# A helical minibinder against a DUF1877 family protein

The binder covers a mostly helical surface of a DUF1877 family protein from Gammaproteobacteria, where exposed leucines and a loop phenylalanine lie among acidic side chains. The starting design is a 91-residue minibinder that meets this surface with two helices. All structures and binding effects here are computed, and none is measured.

Target sequence: MHQIVFVVASDIVESMQIDENPTDSFPCMSTREFHRDARAQLYSLVTGEFLDEAIQMELLDRVFTDDGPYIYRMADPLKVALARLEEDQVEDLSKLWMQCDEIERLNLDESDLHDFMYQLIHYCQVAVNDDLCVCIYSDD

Starting binder: QSPSEEAREPLRILEEAQKIMKEIFRAVLRRYLSEGASSSSGRKRSRRARRRRRARRRRRSEDMKMIFRLMRAQKAYYEAKQIIEALLRQQ

Predicted complex (target, then binder):
């Protein structure tokens, strides 16, 4: 499962076409292993919300066809919370997240979690600074 | 009372329990993150300082265990709620 996290203006998301790939036009990161359920477990730890609420922090925003692609939009409070994380918090959160069921099954090490978290934090910081959205493109 | 009305009482109880679990989860998580992994960087080799560091590590370990117990409990609660809601739809 390949997903693209990218930074974009809200009105541009609304006008995106099915043939547009976010990697061509926007600041982005890609991930294959940190799927939606794994990310939601991180969001639960960052926000203090349980998983049923945390999974809704990536809200479906665009549906191009019944079979995709899809664009999800990160909730603004989560974007801000991620952007504000400090290095010692990332260390503590990664140790908690590493023990979550979805991450434990992936057999990733702590440096993989750190790399993903710092990339995600970076794009959230860019989005906060420029008043942009963080979105997730999924072509399943 | 209809069968579907009788099934709604367990949902109310489960929702109340979830609310309490969430309050505890937030409190323990806040405590764990506010204490952090780093403590004073100064060298303190006294018996009292060593005792405090050991007690802190124990509390953090217990808090970490509680966080995961609450996350697993909430997952089980959510699955039970989905089953009950599906049964209610069957009437």

Every mutation is in the binder, and target residues are identified as such.

## 1. K22L+F25M+M64K+F68H

Lys22 forms salt bridges with target Glu49 and Glu53, and Phe25 rests on target Gly48 and Phe50. Met64 and Phe68 cover target Leu96. It seems from the prediction that this variant binds less strongly than the starting design, which is kept.

His68 hydrogen-bonds to the backbone of target Gln99, but Leu22 cannot form salt bridges and Met25 only grazes target Ser44. Those losses may outweigh the gain.

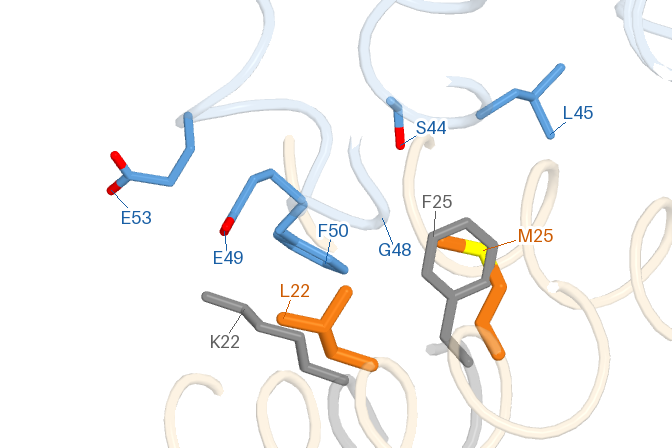
K22L+F25M near target Ser44, Glu49 and Phe50, with old side chains gray, new ones orange and target residues blue. These views use one predicted model apiece and draw its polar contacts as dashes; the text goes by what most predictions agree on, which may be fewer bonds.

## 2. F25Y+R26E+R60Y

Phe25 lies against the target's Gly48–Phe50 loop, while Arg26 and Arg60 pair with target Glu49 and Asp92. The variant's predicted affinity probably sinks far below that of the best design so far.

No reliable pose emerges. Removing both arginines and placing a glutamate near target Glu49 could turn attraction into repulsion.

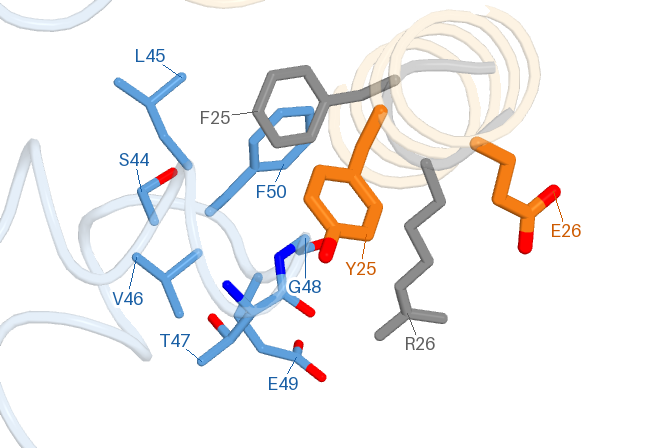
F25Y+R26E overlaid on the earlier pose, beside target Ser44, Gly48 and Glu49.

## 3. Q18V+K22I+Y32K+M64L

Gln18 and Lys22 touch target Phe50, with Lys22 also making its salt bridges. Tyr32 and Met64 contact target Leu96. The prediction is that this is likely a much poorer binder than the best design so far.

Its placement is uncertain. Losing Lys22's charge and Tyr32's ring may weaken both ends of the site.

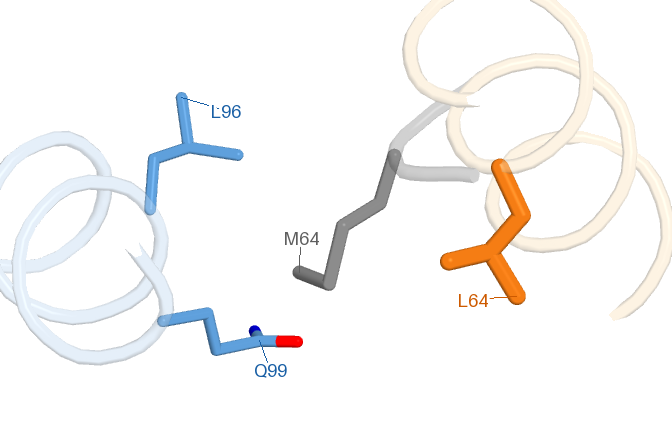
M64L superimposed on the earlier pose, near target Leu96 and Gln99.

## 4. F25M+A37F+K75E

Phe25 covers target Gly48 and Phe50, Ala37's backbone hydrogen-bonds to target Asp92, and Lys75 pairs with target Asp101. These mutations are predicted to be strongly affinity-reducing.

Phe37 reaches target Glu86, Asp88 and Gln89, but Met25 retains only target Phe50, and Arg26 loses its hydrogen bond to the loop. Glu75 sits close to target Asp101, where like charges probably repel.

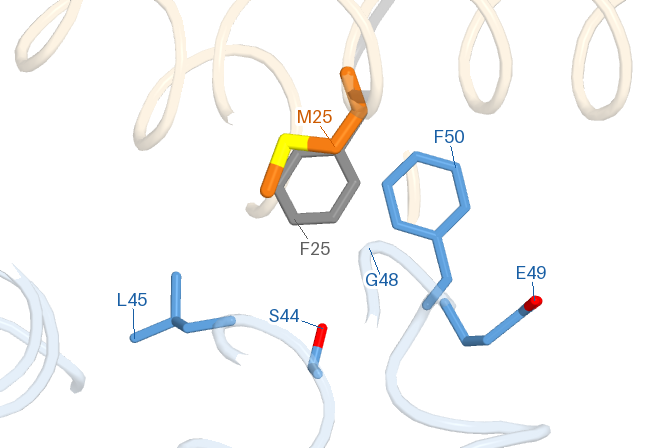
F25M beside target Gly48 and Phe50.

## 5. I67M+F68W+L70A

Ile67 and Phe68 share target Leu96, Phe68 also meets target Gln99 and Cys100, and Leu70 brushes target Phe50. When introduced into this binder, the mutations are expected to impair binding severely.

Met67 holds its contact, but Trp68 keeps only target Gln99. The binder shifts and Lys22 loses both salt bridges, perhaps because tryptophan is too bulky here.

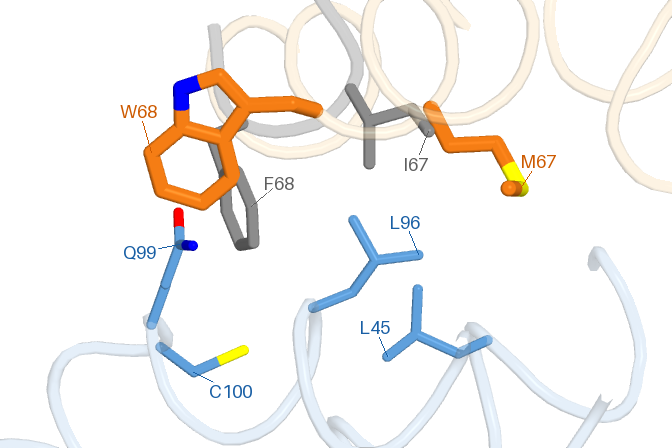
F68W+I67M near target Leu96, Gln99 and Cys100.

## 6. L29F+F68D+L70M

Leu29 contacts target Leu45, Phe68 covers target Leu96, and Leu70 sits at the edge of target Phe50. In the model, this variant seems to bind far less strongly than the best design so far.

It has no dependable pose. Asp68 would put a charge against a hydrophobic patch, which is plausibly costly.

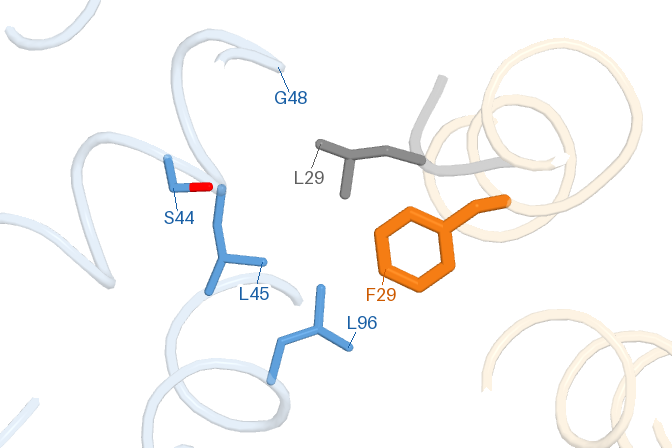
L29F laid onto the earlier pose, near target Leu45 and Leu96.

## 7. M21W+K22V+L33W+A37R

Met21 and Lys22 flank target Phe50, Leu33 touches target Leu93, and Ala37's backbone bonds to target Asp92. Predicted affinity probably falls well below that of the best design so far.

Both tryptophans find contacts, but Lys22's salt bridges disappear, and Tyr32 and Phe68 leave target Leu96. The larger rings may disturb neighboring packing.

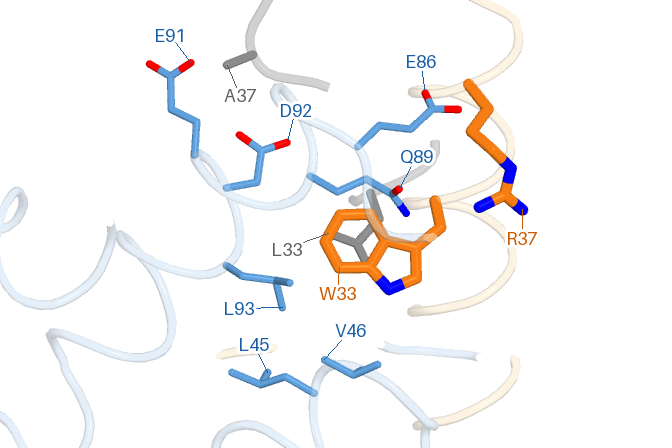
L33W+A37R near target Gln89, Asp92 and Leu93.

## 8. Y32M+L33E+Y78K

Tyr32 rests on target Asp92 and Leu96, Leu33 on target Leu93, and Tyr78 on target Asp52. By prediction, this is likely a far weaker binder than the best design so far.

The complex cannot be placed with confidence. Glu33 would face a leucine next to target Asp92, probably a poor setting for an acid.

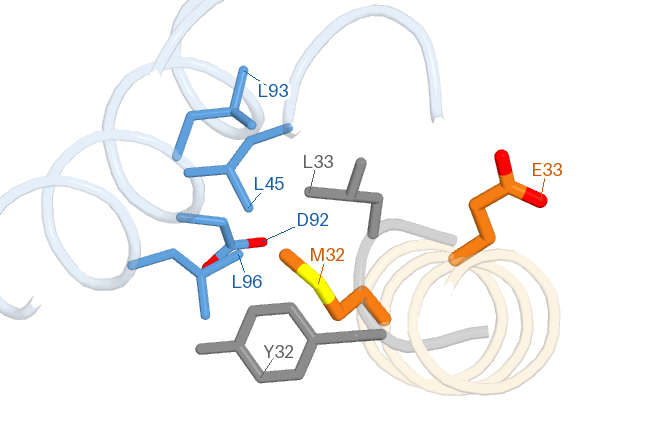
Y32M+L33E overlaid on the earlier pose, beside target Asp92, Leu93 and Leu96.

## 9. K22F+R26N+L70Y+Q74Y

Lys22 and Arg26 both pair with target Glu49, Leu70 grazes target Phe50, and Gln74 hydrogen-bonds to target Asp52. The computed effect is a large reduction in affinity.

No trustworthy pose is found. Target Glu49 loses both positive partners, and three new rings may crowd the loop.

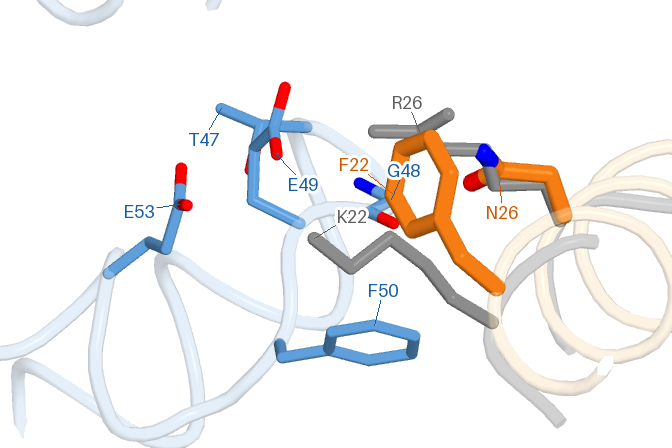
K22F+R26N near target Glu49, Phe50 and Glu53.

## 10. M64P+I67A+M71F+K75D

Met64 and Ile67 contact target Leu96, Met71 touches target Leu45, and Lys75 pairs with target Asp101. Together, these mutations are predicted to impair binding.

Phe71 fits broadly among target Gln41, Ser44, Leu45, Leu51 and Cys100. However, the binder shifts, Phe68 leaves target Leu96 and Gln99, and Asp75 finds no partner. Proline may also distort the second helix.

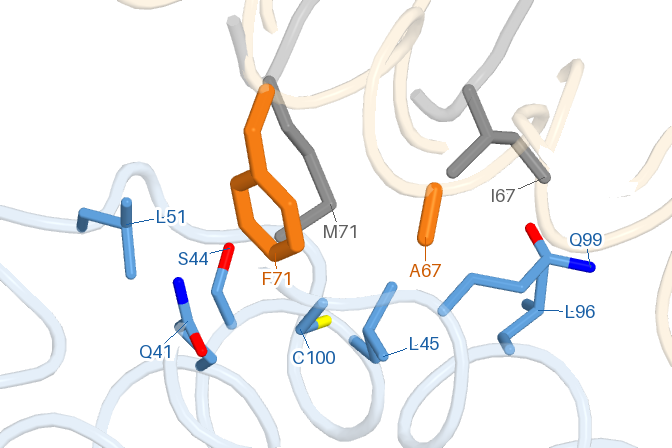
M71F+I67A among target Leu45, Leu51, Leu96 and Cys100.

## 11. F25I+Y32N+F68N+Q74W

Phe25 and Gln74 touch target Phe50, while Tyr32 and Phe68 cover target Leu96. The modelled variant appears to bind much less strongly than the best design so far.

Its pose is unresolved. Removing three aromatic rings probably sacrifices too much packing.

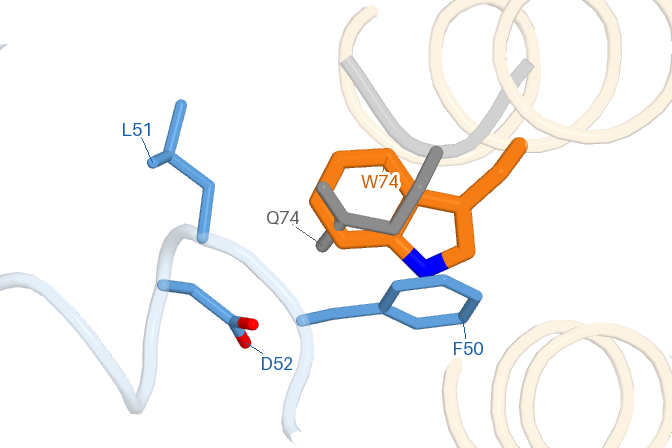
Q74W superimposed on the earlier pose, near target Phe50, Leu51 and Asp52.

## 12. K22L+F25Y+R26G+M64L

Lys22, Phe25 and Arg26 grip the target's Gly48–Phe50 loop, and Met64 contacts target Leu96. Computed affinity probably drops far below that of the best design so far, still the starting design.

There is no convincing pose. The salt bridges to the loop can no longer form, and glycine may loosen the first helix.

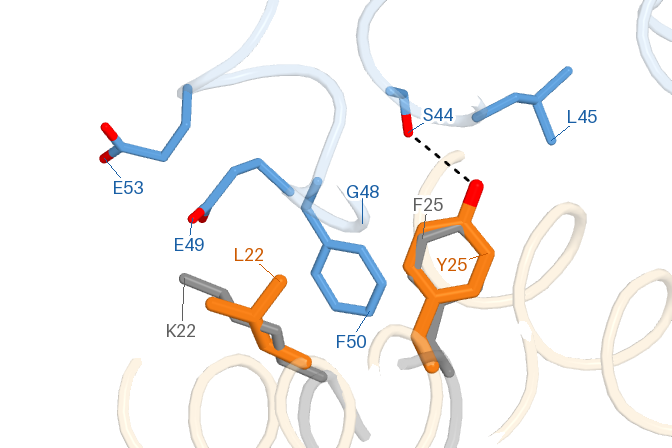
K22L+F25Y beside target Ser44, Glu49 and Phe50.

## 13. M21L+F25Y+F68H

Met21 and Phe25 lie on target Phe50, and Phe68 spans target Leu96, Gln99 and Cys100. The prediction makes this likely a better binder than the best design so far, and all three mutations carry forward.

Leu21 keeps its contact. Tyr25 preserves the ring's packing and adds hydrogen bonds to the side chain and backbone of target Ser44. His68 likewise keeps its packing and bonds to the backbone of target Leu96. Adding polar bonds without surrendering packing probably helps. F25Y and F68H also appear in earlier, weaker candidates, each of which replaces Lys22 or Arg26.

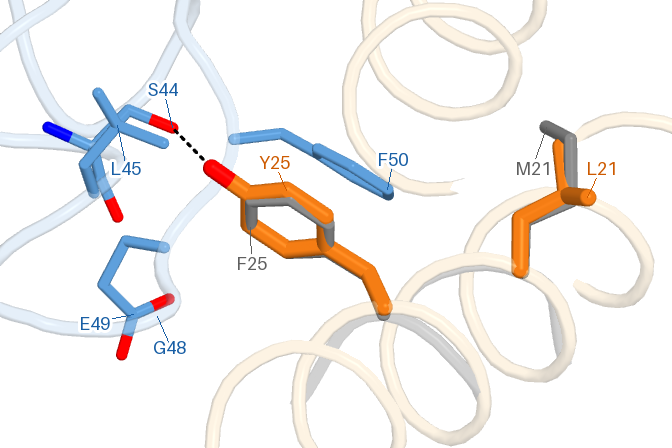
M21L+F25Y near target Ser44, Gly48 and Phe50.

## 14. Y25I+L29V+Y32A+L33A

Tyr25 bonds to target Ser44, while Leu29, Tyr32 and Leu33 contact target Leu45, Leu96 and Leu93, respectively. The mutations are predicted to reduce affinity sharply relative to candidate 13.

No pose is credible. Four smaller side chains probably hollow out the first helix's binding face.

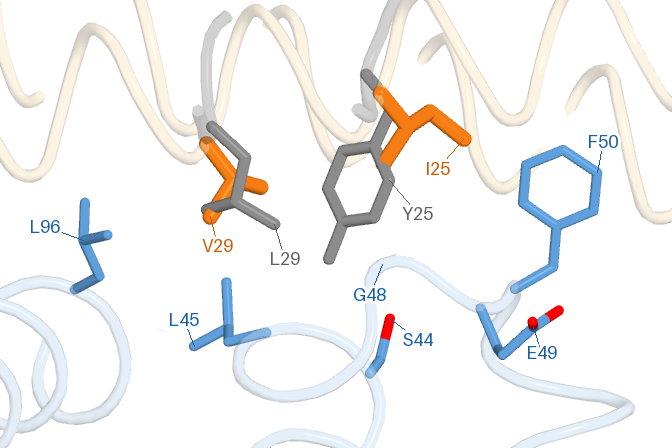
Y25I+L29V laid onto the earlier pose, near target Ser44, Leu45 and Phe50.

## 15. R26Q+L33F+R60M+Q74D

Arg26 bonds to the backbone of target Gly48 and pairs with target Glu49. Leu33 touches target Leu93, Arg60 pairs with target Asp92, and Gln74 bonds to target Asp52. Introduced into candidate 13, these mutations are expected to improve binding, and all are kept.

Gln26 preserves the backbone bond, Phe33 spreads across target Asp92, Leu93 and Leu96, and Asp74 bonds to the backbone of target Leu51. Met60 hardly reaches the target. Broader packing and the new backbone bond may outweigh two lost salt bridges, though no mutation is tested alone.

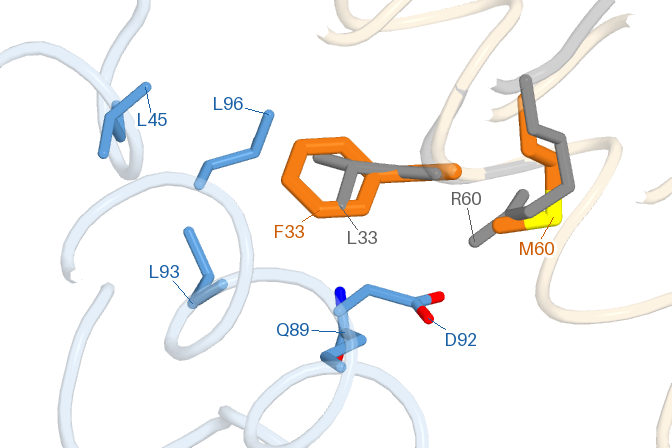
L33F+R60M near target Asp92, Leu93 and Leu96.

## 16. P10M+R50E+E85Y+Q91L

None of the binder's Pro10, Arg50, Glu85 and Gln91 makes a lasting target contact. It seems from the model that this variant binds more strongly than the best design so far, which it replaces.

The new residues also stay off the interface. Elsewhere, Gln18 gains a hydrogen bond to target Asp52, and Met64 a backbone-mediated one to target Gln99. The mutated residues' contacts do not explain the gain, though replacing proline could steady the first helix.

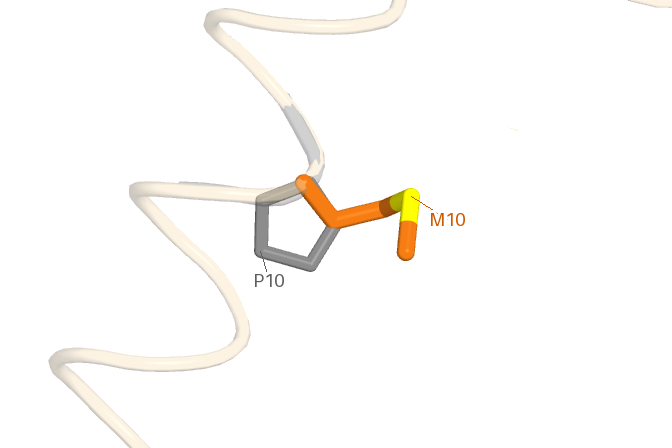
P10M, with no target residue close enough to draw.

## 17. Q26F+Y32T+F33Q

Gln26 and Tyr32 bond to the backbones of target Gly48 and Asp92, while Tyr32 and Phe33 cover target Leu96. Predicted affinity probably sinks far below that of the best design so far, so the mutations are dropped.

The pose becomes unreliable. Phe26 has no hydrogen-bonding side chain, and losing both rings probably uncovers the target's leucine patch.

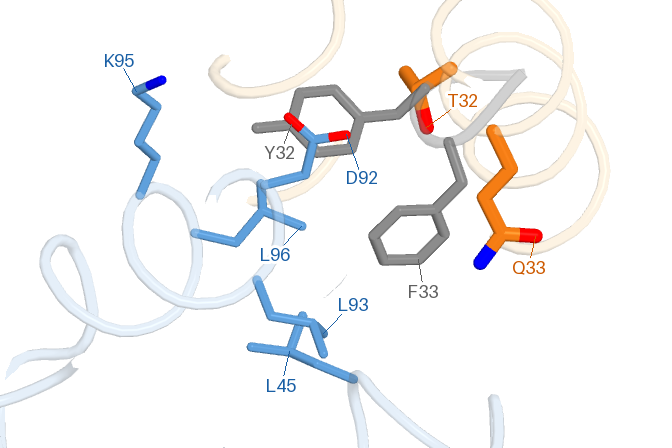
Y32T+F33Q overlaid on the earlier pose, beside target Asp92, Leu93 and Leu96.

## The final design and what the target favors

Candidate 16 is the best overall and combines the mutations of candidates 13, 15 and 16. It has a confidently modelled interface and is predicted to bind far better than the starting design.

Final binder: QSPSEEAREMLRILEEAQKILKEIYQAVLRRYFSEGASSSSGRKRSRRAERRRRARRRRMSEDMKMIHRLMRADKAYYEAKQIIYALLRQL

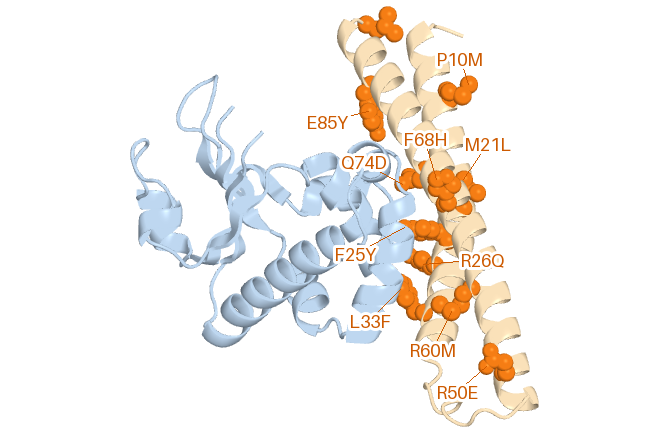
The final complex, with the target pale blue, the binder pale orange and changed side chains as orange spheres.

Around the target's Gly48–Phe50 loop, the predictions favor hydrophobic packing from binder Leu21, a ring with a hydroxyl at 25, and a side chain at 26 that reaches the backbone, such as glutamine. Lys22 supplies a positive charge for target Glu49, and every candidate replacing it fares worse. Binder Asp74 and Tyr78 hold the adjoining target Leu51.

Over target Leu93 and Leu96, the predictions favor binder Tyr32 and Phe33, supported by Met64 and Ile67. Histidine suits position 68 beside target Gln99, and Met71 covers target Leu45. Lys75 and Lys81 pair with target Glu102 and Asp52.

The predictions disfavor stripping rings from 25 or 32, placing acids at 26, 33, 68 or 75, and adding tryptophan to the interface. Each candidate changes several residues, so these preferences are inferences from combinations.